The starting design is a 122-residue nanobody that sits against helices and loops of the Xenopus apoptosis-associated speck-like protein containing a CARD. All structures and binding outcomes described here come from computation rather than experiment.

Target sequence: MGLQQSKMLPTKTADDLINKLPRSTLRETLVKTLEMLGRGQFNEFKERLSGWDVSPGYERIPMGSLQGADVGKVADLIIDYYKNSYGVKVTLGVLGAIGAKSAANHLEKIKEMSL

Starting design: EVQLQASGGGFVQPGGSLRLSCAASGATSNTLISGWFRQAPGKEREFVSAIFEFLGGYHYYADSVKGRFTISRDNSKNTVYLQMNSLRAEDTATYYCAWGGSRRSGSPFDYWGQGTQVTVSS

The two are predicted to dock like this:
């Protein structure tokens, strides 16, 4: 018999903690991140988000939902479509793709929640 | 550099209360996270509670202390508190405060206090 209890004391990963965040906390974090974008970058973010190659089991956010949306609405859509952990992953990917380094670095700190 | 001074530990009967303090000195202006851990003899250090400043001051608690412990901060004193109510024997441990201001290692916490002993016994 191998050791059946080698992982009985859980280590909190960043994904586990992100998934436990209240919606309001995650929403505020996303809004603050997106507010770091200039107007042109924010428009580019929305375009890339609508075309993002999402994982199987997820749907793309239609561009029609993103047109005219402010940072709050975009944050809500990310959480609605992708939930906590995957929503953060998609947001980081899109920020990277548009070269928004300061915003990406800001949001990346959420992965340091490993306790 | 940040220096942490933990205090407030002691002996208390089950059901009692204690308030731990962690005073920080030095370059604390960029605090990202602050919190408390504990370690009982023969056990690994475990997380107790934290304030995630970079998440708007989100307070997080380990399940074992939720509802009984309250974390708070007084920014004017650069001090984090842990109010411990309804104490149980299993809360007996050395309590360590920890602080993270800038990510320069693999851990979110850059600085650790020496610890303060909490003993809950009849």

Numbering runs sequentially along each chain, and residues belong to the binder unless identified as the target's. CDR2 supplies much of the interface: Phe52, Phe54 and Leu55 gather around target Met113, while Tyr58 lies on target Leu21, Pro22 and Thr25. Framework residues Phe47 and Tyr60, with Phe109 of CDR3, rest against target Leu115. Each mutant is made from the working design, the best so far, and compared with it.

## Mutant 1: S105T/P108R

S105T/P108R within CDR3 is predicted to disfavor binding. Ser105 has no steady contact, and Pro108 only grazes target Glu112 and Ser114. The mutant cannot be placed reliably, and these sparse contacts do not explain the loss.

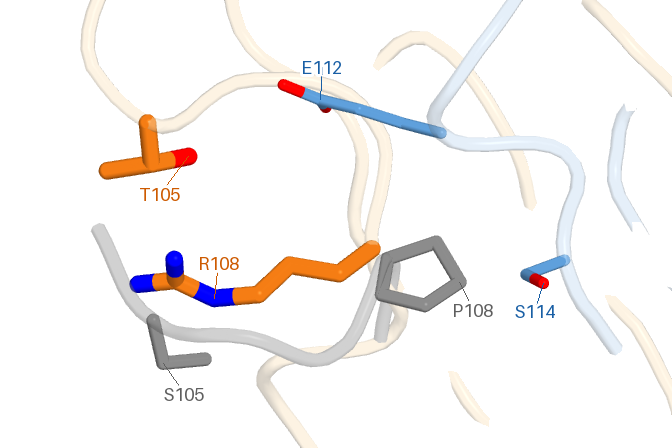
S105T/P108R overlaid on the earlier pose near target Glu112 and Ser114, with old side chains gray, new ones orange and target residues blue. Dashes in these pictures mark polar contacts in a single prediction; the text counts only contacts that most of the models share.

## Mutant 2: R103K/P108N

The R103K/P108N mutant is modelled as a worse binder than the working design. Both original CDR3 residues merely brush target Glu112, and lysine preserves the positive charge. With no dependable pose for the mutant, the cause remains open.

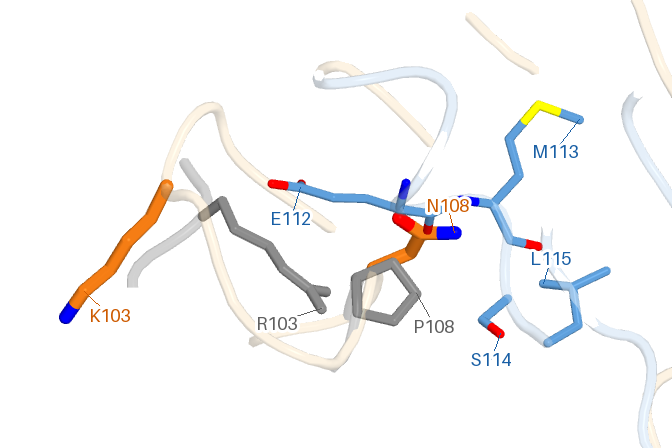
R103K/P108N overlaid on the earlier pose beside target Glu112 through Leu115.

## Mutant 3: L32Q/P108M

Following L32Q/P108M, predicted binding is essentially unaltered. As the pose shifts, Gln32 in CDR1 hydrogen-bonds to target Lys109 and Met108 settles on target Met113 and Ser114, both replacing glancing contacts. Added contacts need not bring a net gain, and the starting design stays.

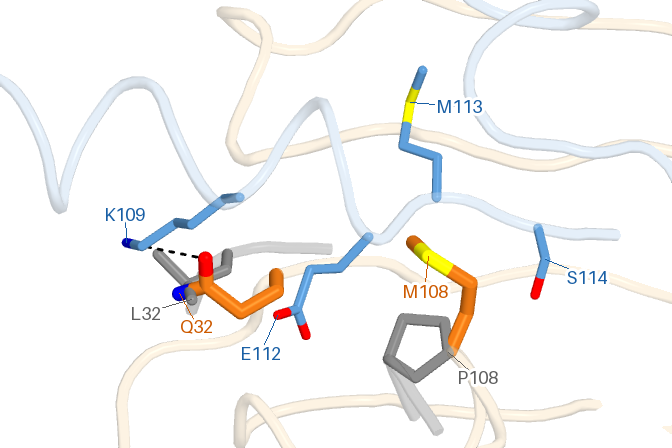
L32Q/P108M with target Lys109, Met113 and Ser114.

## Mutant 4: Y58W/S105T

The Y58W/S105T mutant's computed affinity is higher than the working design's. In a shifted pose, Trp58 keeps target Leu21 and Pro22 but leaves Thr25. Position 105 still has no steady partner, suggesting that the broader ring suits this nonpolar patch, although neither mutation is tested alone. Both are carried forward.

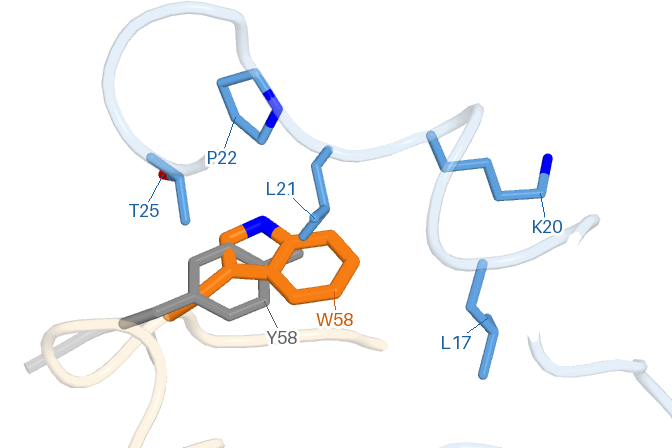
Y58W with target Leu21, Pro22 and Thr25.

## Mutant 5: L55Q/T105R

L55Q/T105R in the binding loops is predicted to disfavor binding strongly, and the pose becomes uncertain. Leu55 nestles among target Leu21, Thr29, Ile110 and Met113, whereas Thr105 makes no lasting contact. A polar amide probably fits poorly in that largely hydrophobic pocket.

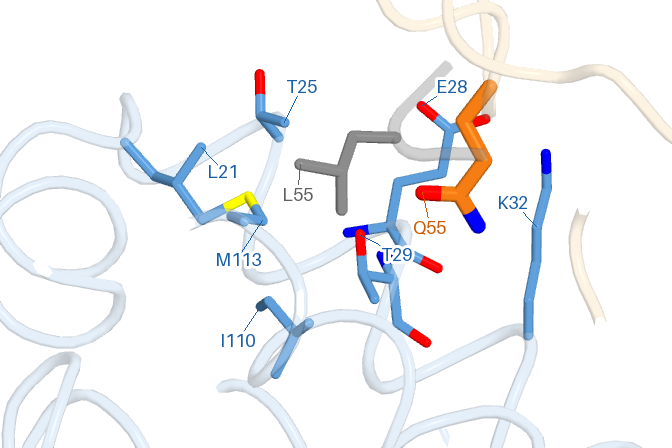
L55Q overlaid on the earlier pose among target Leu21, Thr29, Ile110 and Met113.

## Mutant 6: I33M/S34T/F109I

The I33M/S34T/F109I mutant is modelled as a better binder. In CDR1, position 33 still skims target Leu115 and position 34 has no steady partner; in CDR3, Ile109 gives up phenylalanine's packing on that leucine. The benefit may be indirect, since Leu32, Phe54 and Pro108 gain packing against target Glu112, His106 and Ser114, respectively. All three mutations are kept.

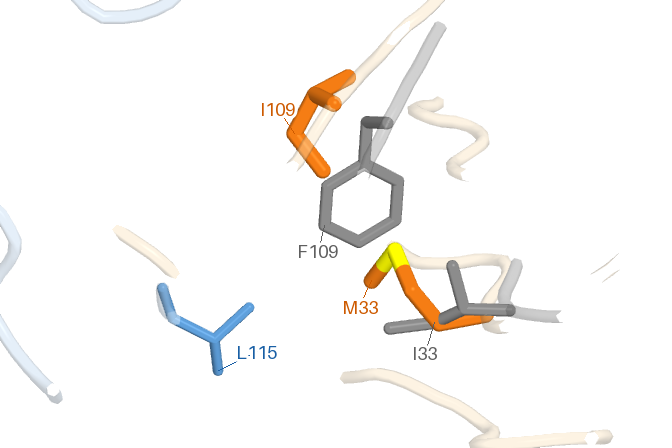
I33M and F109I with target Leu115.

## Mutant 7: L55F/W58D

Following L55F/W58D, predicted binding is greatly reduced, with no reliable pose. Trp58 covers target Lys20, Leu21 and Pro22, a surface that small, charged aspartate is unlikely to span. Phenylalanine may also crowd the pocket that holds Leu55.

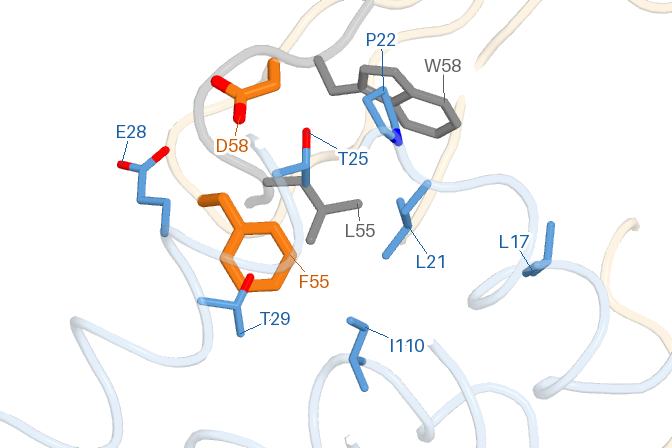
L55F/W58D with target Leu21, Pro22, Thr29 and Ile110.

## Mutant 8: L32D/F54L/W58D

The expected affinity of L32D/F54L/W58D is far lower, and its placement is unresolved. Three packing residues change together: Leu32 on target Lys109 and Glu112, Phe54 on target His106, Lys109 and Ile110, and Trp58 around target Pro22. Lost aromatic surface and repulsion between Asp32 and target Glu112 are both plausible causes.

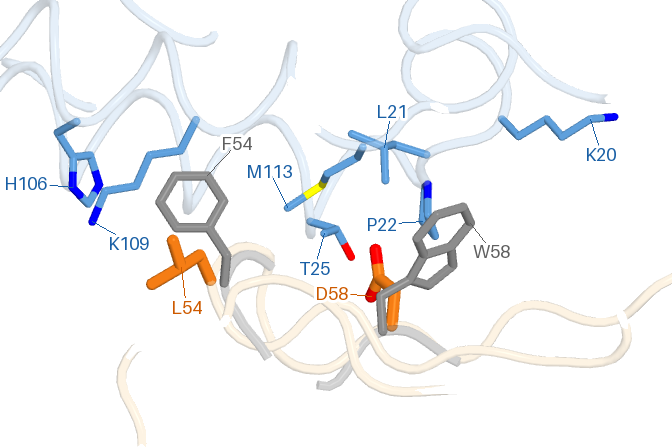
F54L and W58D overlaid on the earlier pose near target Leu21, Pro22, His106 and Lys109.

## Mutant 9: F52Y/R103K/R104Y

F52Y/R103K/R104Y across CDR2 and CDR3 strongly disfavors modelled binding. The pose shifts, and Tyr52 hydrogen-bonds to the backbone of target Met113 but loses target Leu17 and Leu115. Position 103 stays peripheral, while Tyr104 forfeits arginine's salt bridge to target Glu112. The new bond apparently cannot repay these losses.

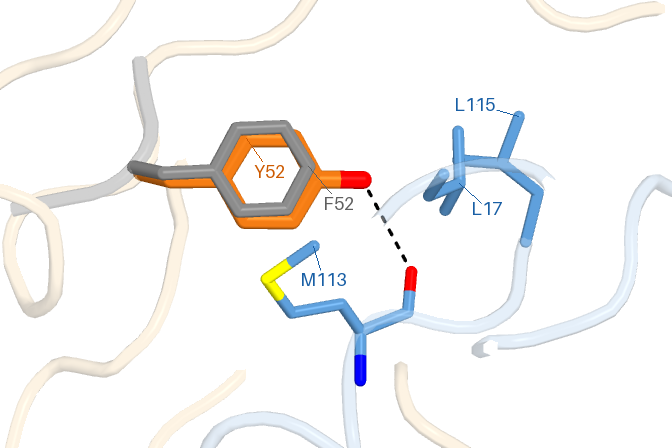
F52Y with target Leu17, Met113 and Leu115.

## Mutant 10: L32P/R103V

The L32P/R103V mutant is predicted to be a much worse binder. Pro32 loses leucine's hold on target Lys109 and Glu112, the pose moves, and Phe54 leaves target His106. Position 103 is marginal before and after, so proline's constraint on the CDR1 backbone may contribute.

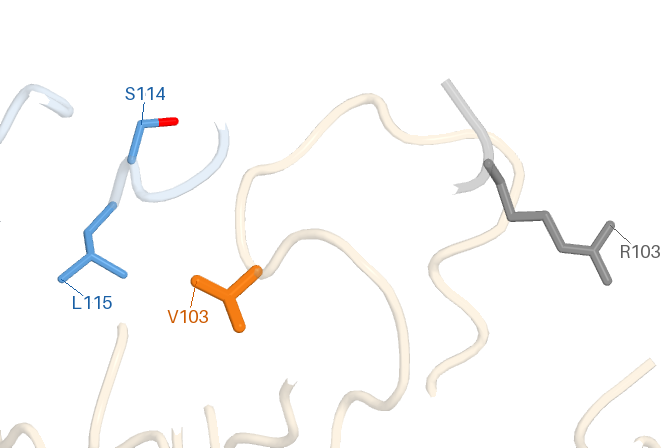
R103V near target Ser114 and Leu115, with the old binder overlaid on the new pose.

## Mutant 11: F54M/R104N

Following F54M/R104N, computed binding falls sharply. Met54 retains target Lys109 but not His106 or Ile110, and neutral Asn104 cannot keep the salt bridge to target Glu112. Losing either the flat ring or the charge pair could be responsible.

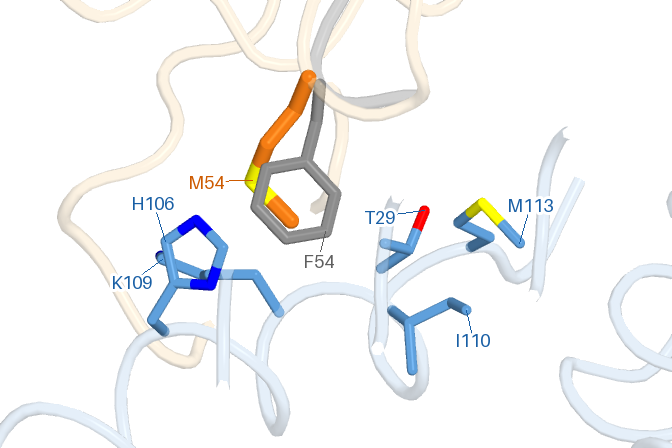
F54M with target His106, Lys109 and Ile110.

## Mutant 12: L55W/R104L

The predicted affinity of L55W/R104L is much lower. Trp55 reaches target Thr25 but loses Thr29 and Met113, perhaps because it is too bulky to sit as leucine does. Leu104 also removes the salt bridge to target Glu112, so the effects cannot be separated.

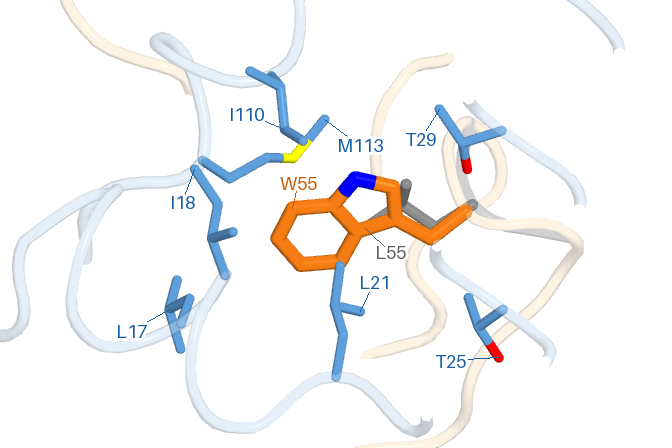
L55W with target Leu21, Thr25, Thr29, Ile110 and Met113.

## Mutant 13: M33S/F54I

M33S/F54I within the binding region is computed to disfavor binding heavily, leaving no trustworthy pose. Met33 scarcely reaches target Leu115, so the likelier problem is that branched isoleucine cannot reproduce the fit of Phe54 against the target helix bearing His106, Lys109 and Ile110.

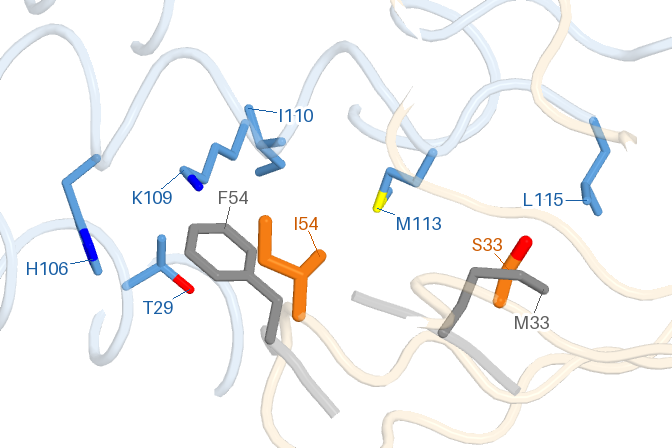
M33S/F54I with target His106, Lys109, Ile110 and Leu115.

## Mutant 14: L32I/P108R

The L32I/P108R mutant is a better predicted binder and becomes the working design. Ile32 adds target Met113 to leucine's contacts. Where Pro108 leaned on target Ser114, Arg108 hydrogen-bonds to the backbone of target Glu112 and Ser114, and Ser102 now rests on target Lys109. P108R also appears in the unfavorable mutant 1, so its value may depend on its surroundings.

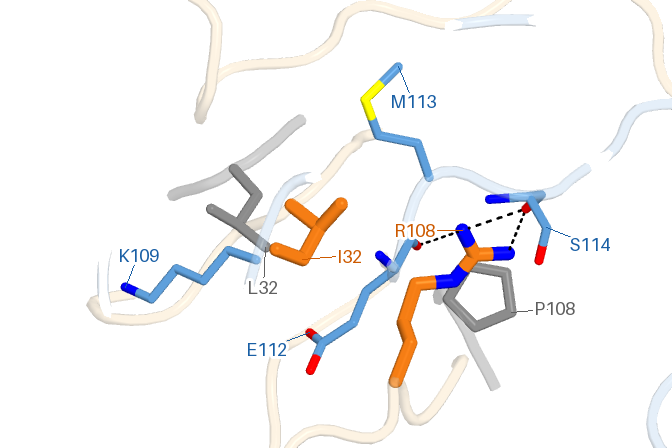
L32I/P108R with target Lys109, Glu112, Met113 and Ser114.

## Mutant 15: I32E/S107D

Following I32E/S107D, modelled binding is greatly reduced. Glu32 forms a salt bridge with target Lys109 but loses packing on Glu112 and Met113. The pose shifts, and target Glu112 loses hydrogen bonds with Ser102 and the backbone of position 107. Two new carboxylates near that glutamate probably cost more than the bridge returns.

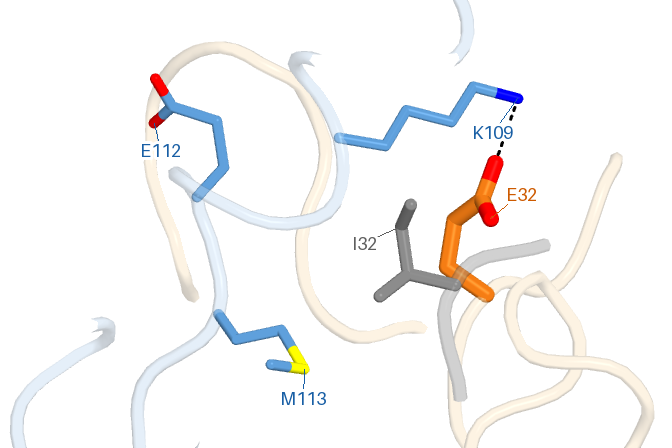
I32E with target Lys109, Glu112 and Met113.

## Mutant 16: L55V/S107K

The computed affinity of L55V/S107K is higher, and both mutations are retained. Val55 exchanges target Thr29 for Thr25 while keeping Leu21, Ile110 and Met113. Lys107 loses the backbone hydrogen bond to target Glu112, but Asn30 gains a hydrogen bond to target Lys109, and Phe52 meets target Leu17. Compact valine may allow closer seating, while lysine may complement the nearby negative charge.

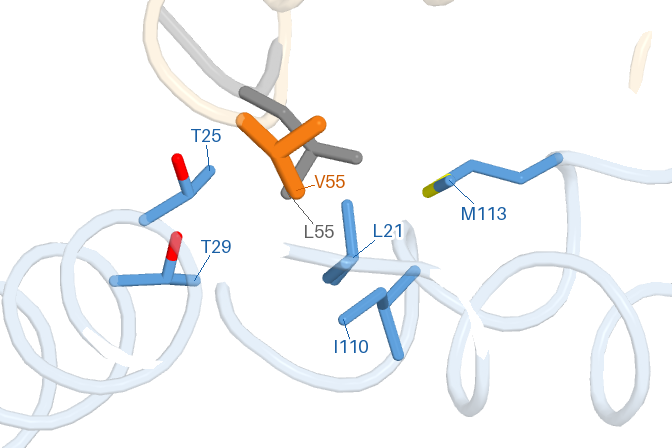
L55V with target Leu21, Thr25, Thr29, Ile110 and Met113.

## Mutant 17: F52S/S102Q

F52S/S102Q at the interface is expected to disfavor binding strongly, and no convincing pose emerges. Serine removes the ring lying on target Leu17, Met113 and Leu115, probably leaving a gap. Glutamine may also be too long to reproduce the hydrogen bond from Ser102 to target Glu112.

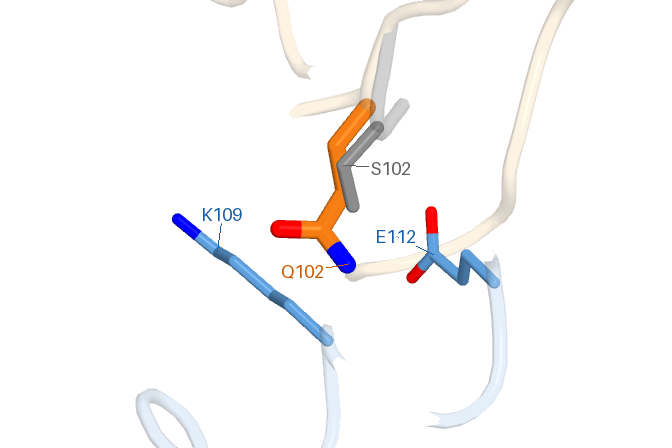
S102Q overlaid on the earlier pose beside target Lys109 and Glu112.

## Mutant 18: I32L/S102K

The I32L/S102K mutant is modelled as a far worse binder. Lys102 gains a salt bridge to target Glu112, but both mutated positions lose target Lys109, as does the Asn30 hydrogen bond. Leu32 also lets go of target Met113. Since earlier working designs tolerate Leu32, the long, charged Lys102 may be disturbing this cluster.

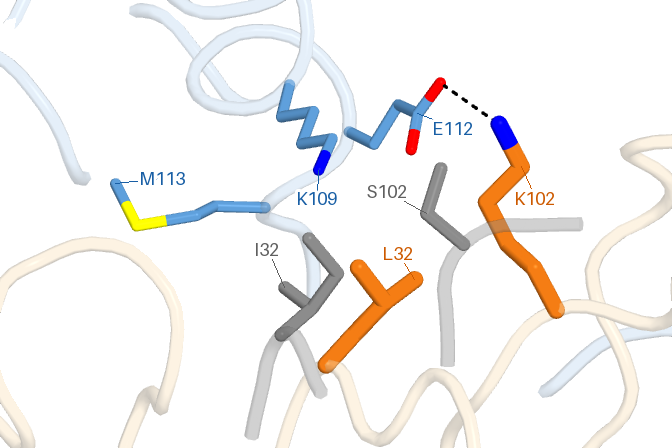
I32L/S102K with target Lys109, Glu112 and Met113.

## Mutant 19: M33F/F54L

Following M33F/F54L, predicted binding is reduced. Phe33 finds no steady partner, Leu54 trades target His106 and Ile110 for Met113, and Asn30 loses its hydrogen bond. This fits a preference for a ring at position 54, although every replacement there comes with other mutations.

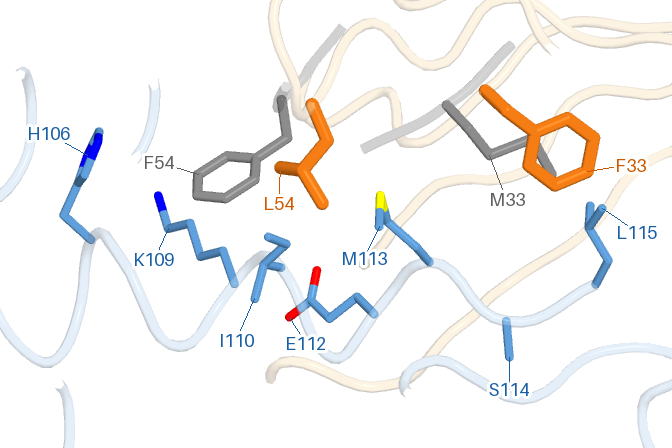
M33F/F54L with target His106, Lys109, Ile110, Met113 and Leu115.

## The final design

The best design is mutant 16, which carries L32I/I33M/S34T/L55V/Y58W/S105T/S107K/P108R/F109I. It is predicted to bind far better than the starting design, and its interface is modelled with confidence.

Final sequence: EVQLQASGGGFVQPGGSLRLSCAASGATSNTIMTGWFRQAPGKEREFVSAIFEFVGGWHYYADSVKGRFTISRDNSKNTVYLQMNSLRAEDTATYYCAWGGSRRTGKRIDYWGQGTQVTVSS

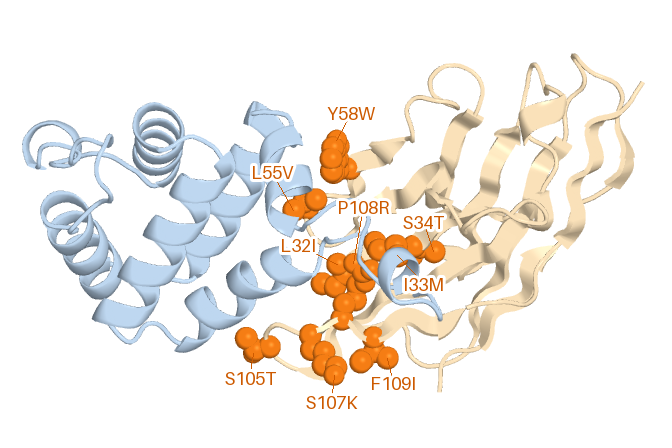
The final complex, with the target pale blue, the binder pale orange and side chains that differ from the start as orange spheres.

The predictions favor a hydrophobic center built on CDR2: Phe52 against target Leu17, Met113 and Leu115, Phe54 along target His106, Lys109 and Ile110, a compact aliphatic residue such as valine at 55, and broad Trp58 over target Lys20 to Pro22. Framework Phe47 and Tyr60 add aromatic cover around target Leu115, and Ile32 extends the packing on target Met113. Around this center, they favor hydrogen bonds from Asn30 to target Lys109, from small Ser102 to target Glu112, and from Arg108 to the target backbone, with arginine retained at 104.

Because the mutations come in groups, individual preferences remain inferences. The predictions argue against removing the CDR2 rings, placing polar or bulky residues at 55, lengthening residue 102, or putting proline or an acid at 32. They give little reason to trade established packing for a single new hydrogen bond or salt bridge.